# Tuning a nanobody against YjcE, swap by swap

The surface covered by this nanobody lay on YjcE, a Na(+)/H(+) exchanger from Escherichia coli. It combined an acidic helical patch, a long polar loop and a partly hydrophobic helix near the end of the modelled sequence, which may represent only one domain.

Target: MWAFSAITGQKEEEAADLFMAKMAILSVQKTEQRLLRTSTENLDNELIMETGARVIGYMRRSEDDMSENDNSYICSGAKLERTFNLAALNARRAAIYQMRARQEVSDETLAKIVSELDVLETLIMDSR

Starting nanobody: DVQLVESGGGSVQAGGSLRLSCAASGRTSSISVMAWFRQAPGKEREFVVAIRWSSGSTSYADSVKGRFTISVDNAKDTVYLQMNSLKPEDTAVYYCAAISHRGRYVRHTFYWGLGTQVTVSS

A model of the two together, with the target as the first chain:
């Protein structure tokens, strides 16, 4: 009997998007906790919590809720927001490799998503 | 649902100039970032420049700063890359990319052109 869990590439991407978002949110929460434990006078605890909440908020929003002018998320110049965005991106990368190891996505889906994450990482790193 | 067509590639001598164009068509209102990437033979694709559609702010790779300039014509949904003071190491296939902010859970959709060849001879 076929145990067929594979869906078309588009449906695989939708499942991956959900799992990556969950893992990214957890990573941002962990990063926030780390920063709060090590914060200095120059990084106010209130700013750390507000920035973390904003980044998490973007990851929980549906397509219908997104602003058309929400490009600052991708290429924010703010050092703190960039730290959270990189944590989220690294967690998404780890999540998609985990899904591939579980055979929940094809090699084609993995390659596509990883290449997109690489582009986003480049844009985040260059926004300094 | 977004198609990108690059043009303007070709061969020039070192120190010369070229102007690349990337025309976007389809559902272009969802585009948040336009970018150029390049890939030389045997090398990984590398970032060249990006422009944020709404603000016009730009980001350039260090290797091209001061020599390359990106601009946009919103009426034509087209971005341009003016490449001056070209060097042999600029030889590559240049790819236009569009990044849409559509998608659940802030996953951006990427669209890529087929690329245009730029060759800079010594």
């Amino acid at each position: 009997m076929w145990a067929f869990s594979a869906i078309t590439g588009q449906k695989e991407e939708e499942a991956a998007d959900l799992f990556m978002a969950k893992m990214a949110i957890l990573s941002v929460q962990k990063t926030e906790q780390r920063l709060l434990r090590t914060s200095t006078e120059n990084l106010d605890n209130e700013l750390i919590m507000e920035t973390g909440a904003r980044v998490i908020g973007y990851m929980r929003r549906s397509e219908d809720d997104m602003s058309e002018n929400d490009n600052s998320y991708i290429c924010s110049g703010a050092k703190l927001e960039r730290t959270f965005n990189l944590a989220a991106l690294n967690a998404r990368r780890a999540a998609i490799y985990q899904m591939r190891a579980r055979q929940e996505v094809s090699d084609e889906t993995l390659a596509k998503i990883v290449s997109e994450l690489d582009v986003l990482e480049t844009l985040i790193m260059d926004s300094r | 649902d977004v198609q990108l067509v690059e043009s303007g590639g070709g061969s020039v001598q070192a120190g010369g100039s070229l102007r690349l164009s990337c025309a976007a068509s389809g559902r272009t209102s969802s585009i948040s970032v336009m970018a150029w990437f390049r890939q030389a033979p045997g090398k990984e694709r590398e970032f060249v420049v990006a422009i944020r559609w709404s603000s016009g702010s730009t980001s350039y790779a260090d290797s091209v700063k001061g020599r390359f300039t990106i601009s946009v014509d919103n009426a034509k949904d087209t971005v341009y890359l003016q490449m001056n003071s070209l060097k042999p190491e600029d030889t590559a296939v240049y790819y236009c990319a569009a990044i849409s902010h559509r998608g659940r859970y802030v996953r951006h959709t990427f669209y890529w052109g087929l690329g245009t060849q730029v060759t800079v001879s010594s």

All structures and effects described here came from a prediction model, and real binding may differ. Residues were numbered sequentially along each chain, without an antibody numbering scheme.

At the start, the binder's CDR3 made most of the contacts, while its framework residues Phe37 and Phe47 leaned on the target's last helix. Each variant was built from, and compared with, the leading design at that point, called the parent.

## 1. Val106 to Gly

Val106, in the binder's CDR3, rested against the target's Tyr58 and Met59. With glycine there, computed binding went up sharply, and the variant became the parent.

Gly106 formed a backbone-to-backbone hydrogen bond with Tyr58. The binder's Arg102 also settled against target Tyr58 and Tyr73, and its Tyr105 against Arg61. Removing the side chain probably let the loop lie closer to the target.

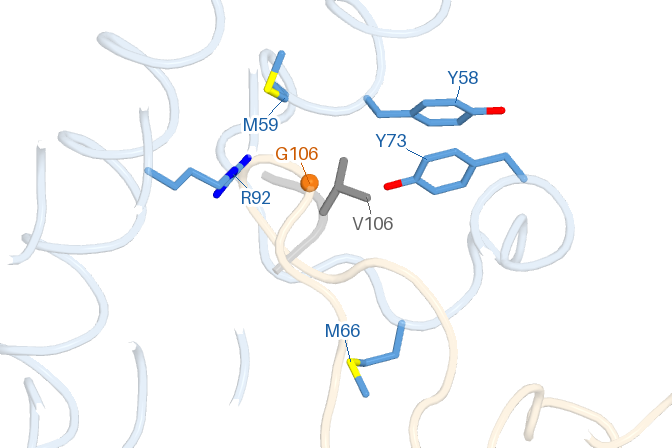
Binder Val106 to Gly near target Tyr58 and Met59, with the old side chain gray, the new residue orange and the target's residues blue. The close-ups each come from a single predicted structure, whose polar contacts are dashed; only those that persist from model to model count as bonds in the text.

## 2. Gly106 to Ser

Serine replaced the glycine that bonded to the backbone of target Tyr58. The variant was inferior by the score and was dropped.

Ser106 touched Tyr58 and Met59 much as valine had, but the hydrogen bond vanished, as did the contact between binder Arg102 and target Tyr73. Even a small side chain seemed to obstruct the close approach.

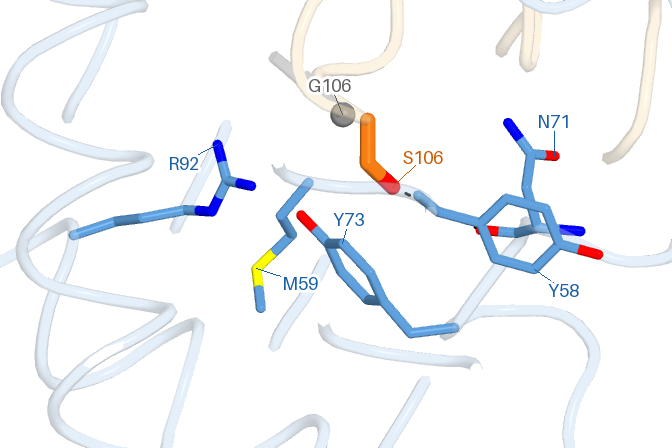
Binder Gly106 to Ser beside target Tyr58, Met59 and Tyr73.

## 3. Ser100 to Leu and Tyr105 to His

In CDR3, Ser100 only grazed target Asn71. Tyr105 lay against target Asp17, Leu18, Ala21, Arg61 and Ser62, and its backbone bonded to Arg61 and Arg92. The pair was predicted to be tolerated, with no clear gain, so the parent stayed.

Leu100 reached target Met66, while His105 kept both backbone bonds and the contacts with Asp17 and Leu18. A smaller ring apparently did much of the tyrosine's job, although gains elsewhere may have masked a cost.

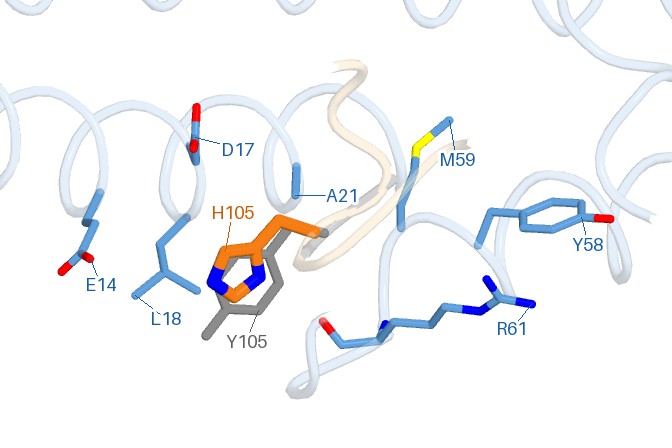
Binder Tyr105 to His among target Asp17, Leu18, Ala21 and Arg61.

## 4. Gly103 to Ser and Arg104 to Leu

The binder's Gly103 brushed target Asp64, while Arg104 touched Glu14 and Ser62 and formed a salt bridge with Asp17. Computed binding went down, and neither swap was kept.

Ser103 gained a backbone bond to target Asp65, and Leu104 lay against Ser62 and Glu63. However, the salt bridge was gone, and binder Arg102 left both target tyrosines. Losing a positive charge beside an acidic patch was a plausible cause, though the two swaps were not separated.

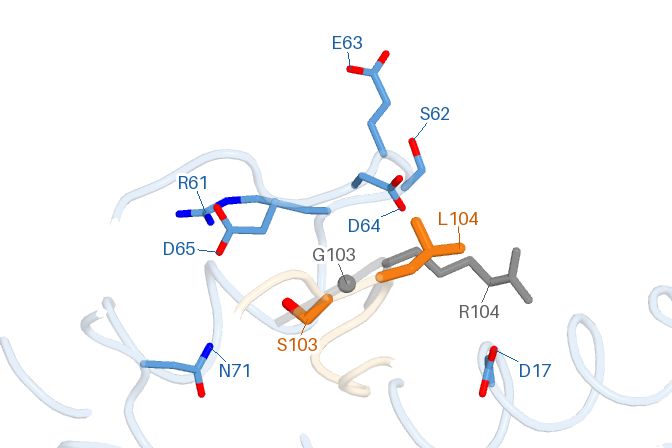
Binder Gly103 to Ser and Arg104 to Leu near target Asp17, Ser62, Glu63 and Asp65.

## 5. Tyr105 to Gly

This swap removed the CDR3 ring that spanned target Asp17, Leu18, Ala21, Arg61 and Ser62. It was predicted to be damaging, and the parent was retained.

Gly105 held only the backbone bond to target Arg92. Neighbouring Gly106 lost its bond to Tyr58, suggesting that the ring both covered the target and steadied the loop.

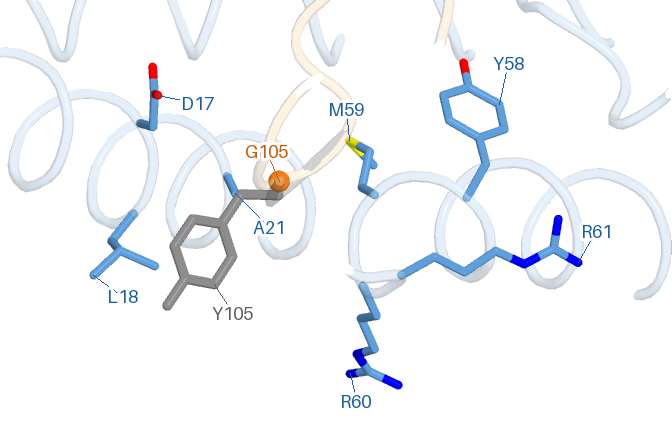
Binder Tyr105 to Gly facing target Asp17, Leu18, Ala21 and Arg61.

## 6. His108 to Ile and Phe110 to Leu

Further along CDR3, His108 contacted target Tyr73, Ile74 and Leu120, and Phe110 contacted Glu116 and Leu120. By the score, the double variant was inferior, so it went no further.

Ile108 retained only Leu120, while Leu110 touched Glu116 and Val119. The histidine's link between the target's loop and helix may have been the greater loss, but either swap could have contributed.

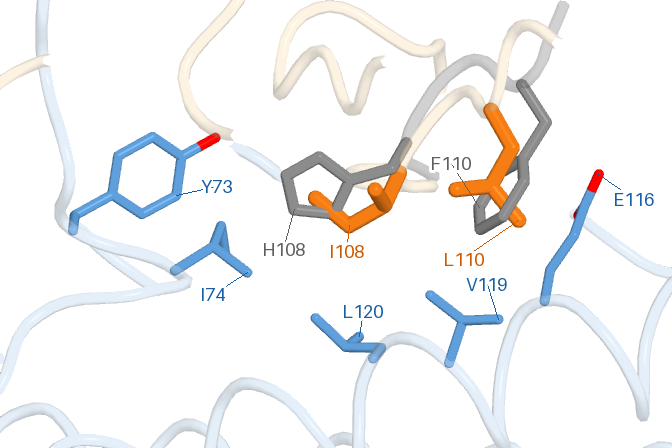
Binder His108 to Ile and Phe110 to Leu beside target Tyr73, Ile74, Glu116, Val119 and Leu120.

## 7. Phe110 to Lys

Lysine took the place of the binder ring lying on target Glu116 and Leu120. Computed binding fell steeply, and the swap was discarded.

The model could not place this variant reliably, leaving no new contacts to interpret. Although Glu116 might have seemed an inviting partner, burying a charge near the target's Val119 and Leu120 was probably costly.

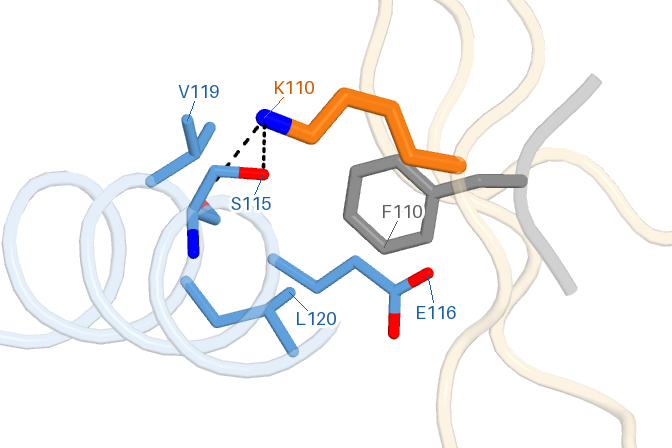
Binder Phe110 to Lys with target Glu116, Val119 and Leu120.

## 8. Tyr105 to Ser and His108 to Gln

Two CDR3 rings changed together: Tyr105, seated around target Leu18 and Arg61, and His108, against Tyr73, Ile74 and Leu120. The combination was predicted to be severely damaging and was set aside.

Ser105 kept only Asp17 and the bond to Arg92. Gln108 hydrogen-bonded to target Tyr58 and still touched Tyr73, but lost Ile74 and Leu120. The new polar bond apparently could not repay so much lost hydrophobic contact.

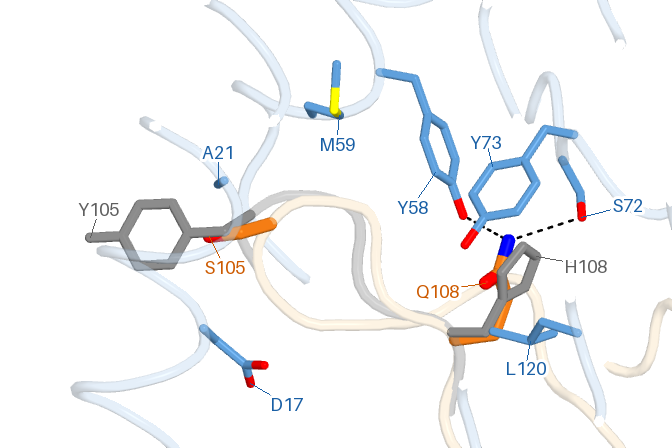
Binder Tyr105 to Ser and His108 to Gln near target Asp17, Tyr58, Tyr73 and Leu120.

## 9. Thr109 to Asn

Thr109, in CDR3, had no consistent partner on the target. Asparagine left computed binding essentially unchanged, and the parent stayed.

Asn109 merely skimmed target Asp64, as might be expected of a position contributing little to the interface.

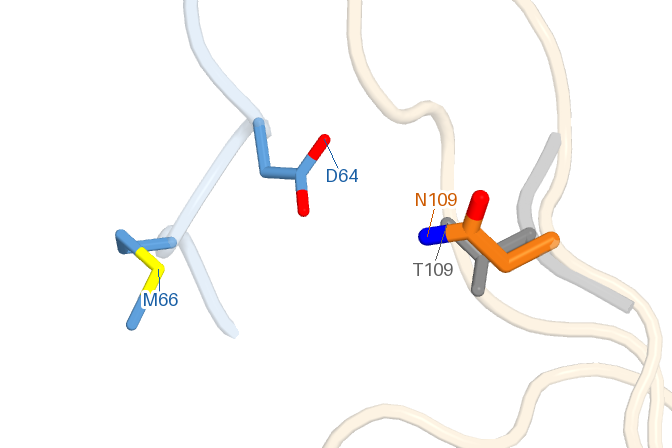
Binder Thr109 to Asn near target Asp64 and Met66.

## 10. Ser30 to Arg and Phe110 to Val

Ser30, in CDR1, made slight contact with target Asn71, while CDR3's Phe110 rested on Glu116 and Leu120. This variant was superior by the score and became the parent.

Arg30 formed a salt bridge with target Asp64 and touched Met66. Val110 contacted Glu116 and Val119, adding a backbone hydrogen bond to Glu116. Binder Ile99 gained target Val119 and Leu123, although Val33 and Arg52 lost Leu123. Charge pairing and a closer fit on the helix could each have helped.

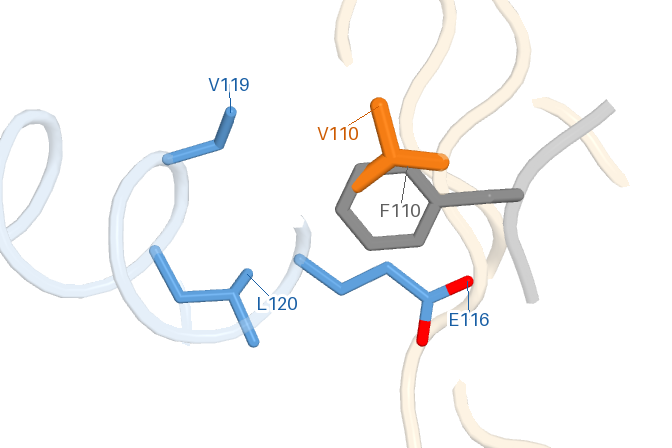
Binder Phe110 to Val against target Glu116, Val119 and Leu120.

## 11. Tyr105 to Gly in the updated parent

The binder's Tyr105 still covered target Asp17, Leu18, Ala21, Arg61 and Ser62. This time, replacing it with glycine sent computed binding far down, and tyrosine was kept.

Again only the bond to Arg92 survived at this position. Binder Arg104 also lost target Glu14 and its salt bridge with Asp17, supporting the idea that the ring organized its neighbours.

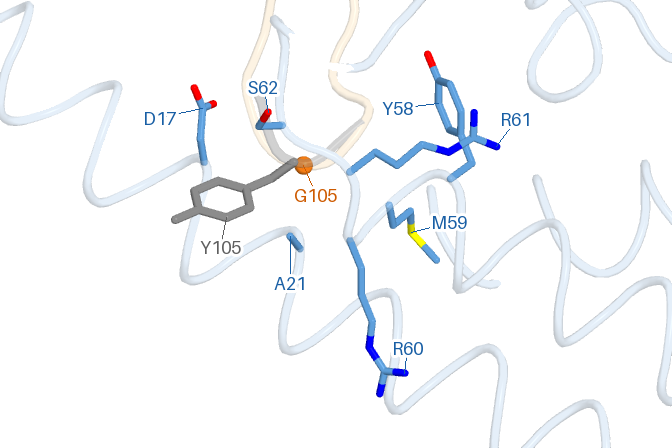
Binder Tyr105 to Gly near target Asp17, Ala21, Arg61 and Ser62.

## 12. Ser59 to Trp and His101 to Asn

Both residues were marginal: CDR2's Ser59 grazed target Asp126 and Ser127, and CDR3's His101 grazed Glu68 and Asp70. The score rated the variant about level with the parent, which remained in place.

Trp59 spread over target Cys75, Leu123, Asp126 and Ser127 and bonded to the Leu123 backbone, while Asn101 stayed peripheral. The contacts did not explain why this added coverage brought no gain.

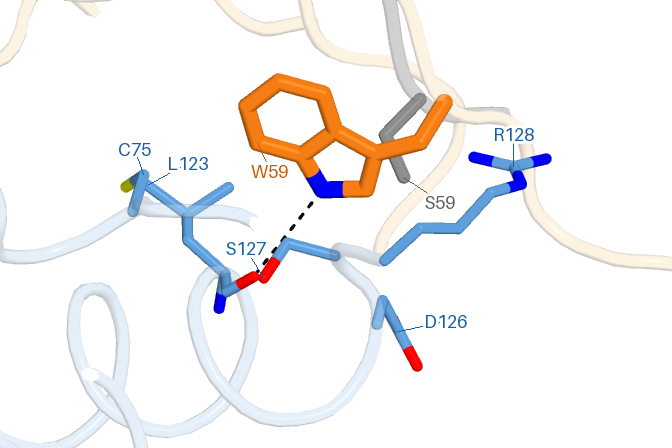
Binder Ser59 to Trp beside target Cys75, Leu123, Asp126 and Ser127.

## 13. Ser54 to His and Tyr105 to Arg

CDR2's Ser54 had no lasting target contact, whereas Tyr105 occupied its broad site around target Asp17, Leu18 and Arg61. The swaps were predicted to be damaging together and were not carried forward.

His54 found no partner. Arg105 preserved most of the tyrosine's contacts and bonded to the backbone of target Arg60, but binder Arg104 lost its salt bridge with Asp17. Adjacent arginines may have competed for that acidic patch.

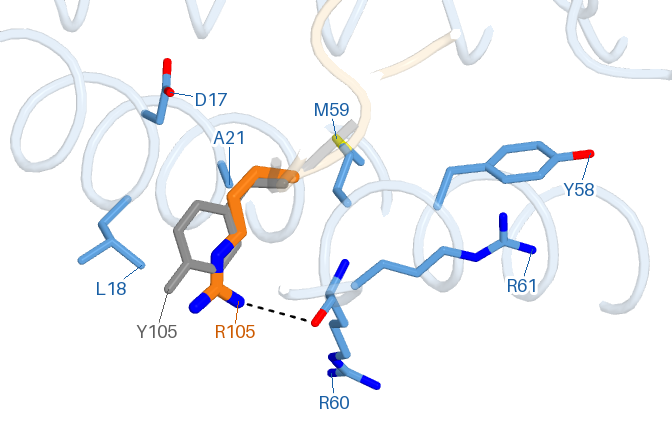
Binder Tyr105 to Arg among target Asp17, Leu18, Arg60 and Arg61.

## 14. His101 to Asn and Thr109 to Ala

In CDR3, His101 lightly touched target Glu68 and Asp70, and Thr109 now brushed Glu116. The variant proved inferior by the score, leaving the parent unchanged.

Both replacements remained at the fringe, and binder Arg107 lost contact with target Ile113. Such small shifts offered no clear explanation.

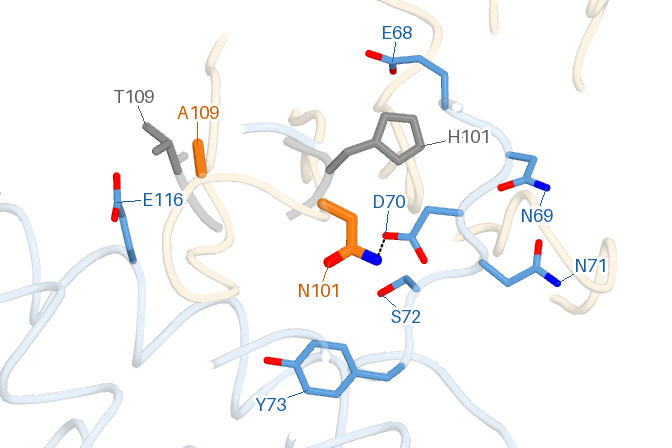
Binder His101 to Asn and Thr109 to Ala near target Glu68, Asp70, Asn71 and Glu116.

## 15. Ser29 to Gly and Ile99 to Asn

CDR1's Ser29 skimmed target Met66, while CDR3's Ile99 pressed against Val119 and Leu123. Computed binding dropped heavily, and both swaps were abandoned.

Gly29 stayed marginal, and Asn99 scarcely reached target Leu120 and Leu123. Putting a polar amide on this hydrophobic face was the likelier cause, though glycine could also have loosened CDR1.

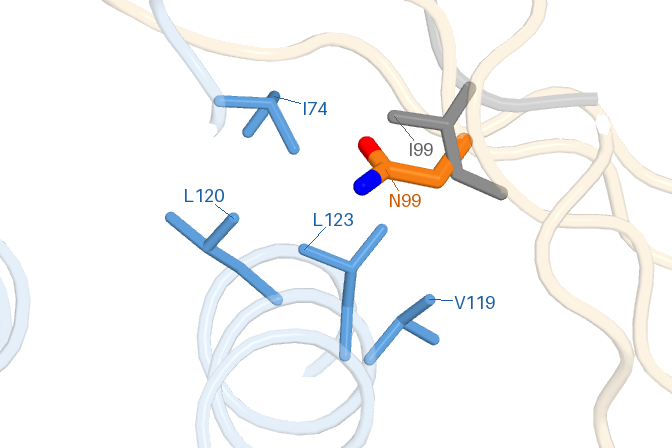
Binder Ile99 to Asn facing target Val119, Leu120 and Leu123.

## 16. Ser59 to Tyr and His101 to Lys

The binder's Ser59 sat at the edge of target Asp126 and Ser127, and His101 at the edge of Glu68 and Asp70. This pair was predicted to be advantageous, and both swaps were kept.

Tyr59 lay against target Cys75 and Ser127 and hydrogen-bonded to the Cys75 backbone, while binder Phe47 gained Leu123. Lys101 made only faint contacts, though its charge suited the acidic loop. Since tryptophan at 59 had brought no gain alongside Asn101, tyrosine's particular bond, lysine's charge or both may have mattered.

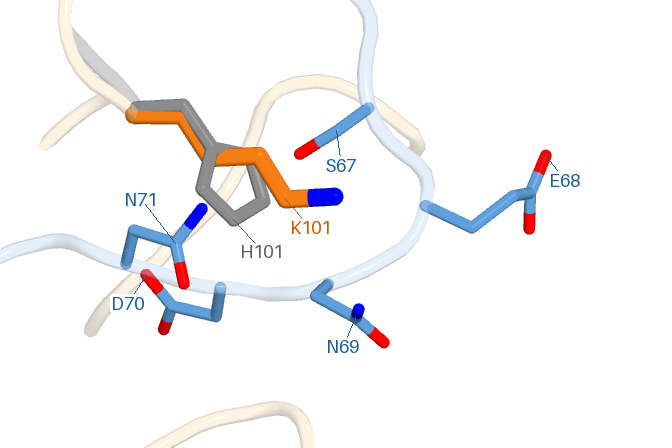
Binder His101 to Lys near target Ser67, Glu68 and Asp70.

## What the predictions favored

The best design overall came from variant 16 and carried Ser30 to Arg, Ser59 to Tyr, His101 to Lys, Val106 to Gly and Phe110 to Val. It was far superior to the start by the score, with a confidently modelled interface.

Final nanobody: DVQLVESGGGSVQAGGSLRLSCAASGRTSRISVMAWFRQAPGKEREFVVAIRWSSGSTYYADSVKGRFTISVDNAKDTVYLQMNSLKPEDTAVYYCAAISKRGRYGRHTVYWGLGTQVTVSS

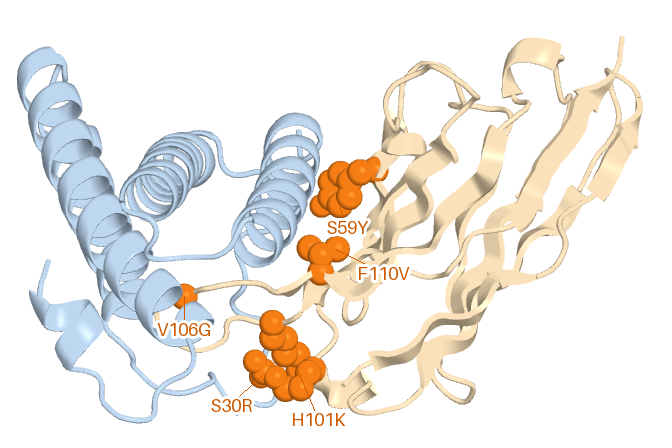
The final complex, with the target pale blue, the binder pale orange and side chains differing from the start as orange spheres.

CDR3 carried most of the interface. The predictions favored glycine at binder position 106, against target Tyr58, and a ring at 105, with tyrosine the best supported. Binder Arg104 and Arg107 matched the target's acidic Glu13, Glu14, Asp17 and Glu116. Arg102 lay on target Tyr58 and Tyr73, contacts that many inferior variants lost, and His108 linked the target's loop to Leu120.

The target's helical face around Val119 and Leu123 suited hydrophobic partners, supplied by binder Ile99, Val110, Phe37 and Phe47. At the rim, positive residues at 30 and 101 and a tyrosine at 59 were favored, although only as parts of paired swaps.

The predictions argued against a side chain at binder position 106, removal of the ring at 105 and a charge at 110. Less certainly, they disfavored a polar residue at 99 and the loss of Arg104 or His108.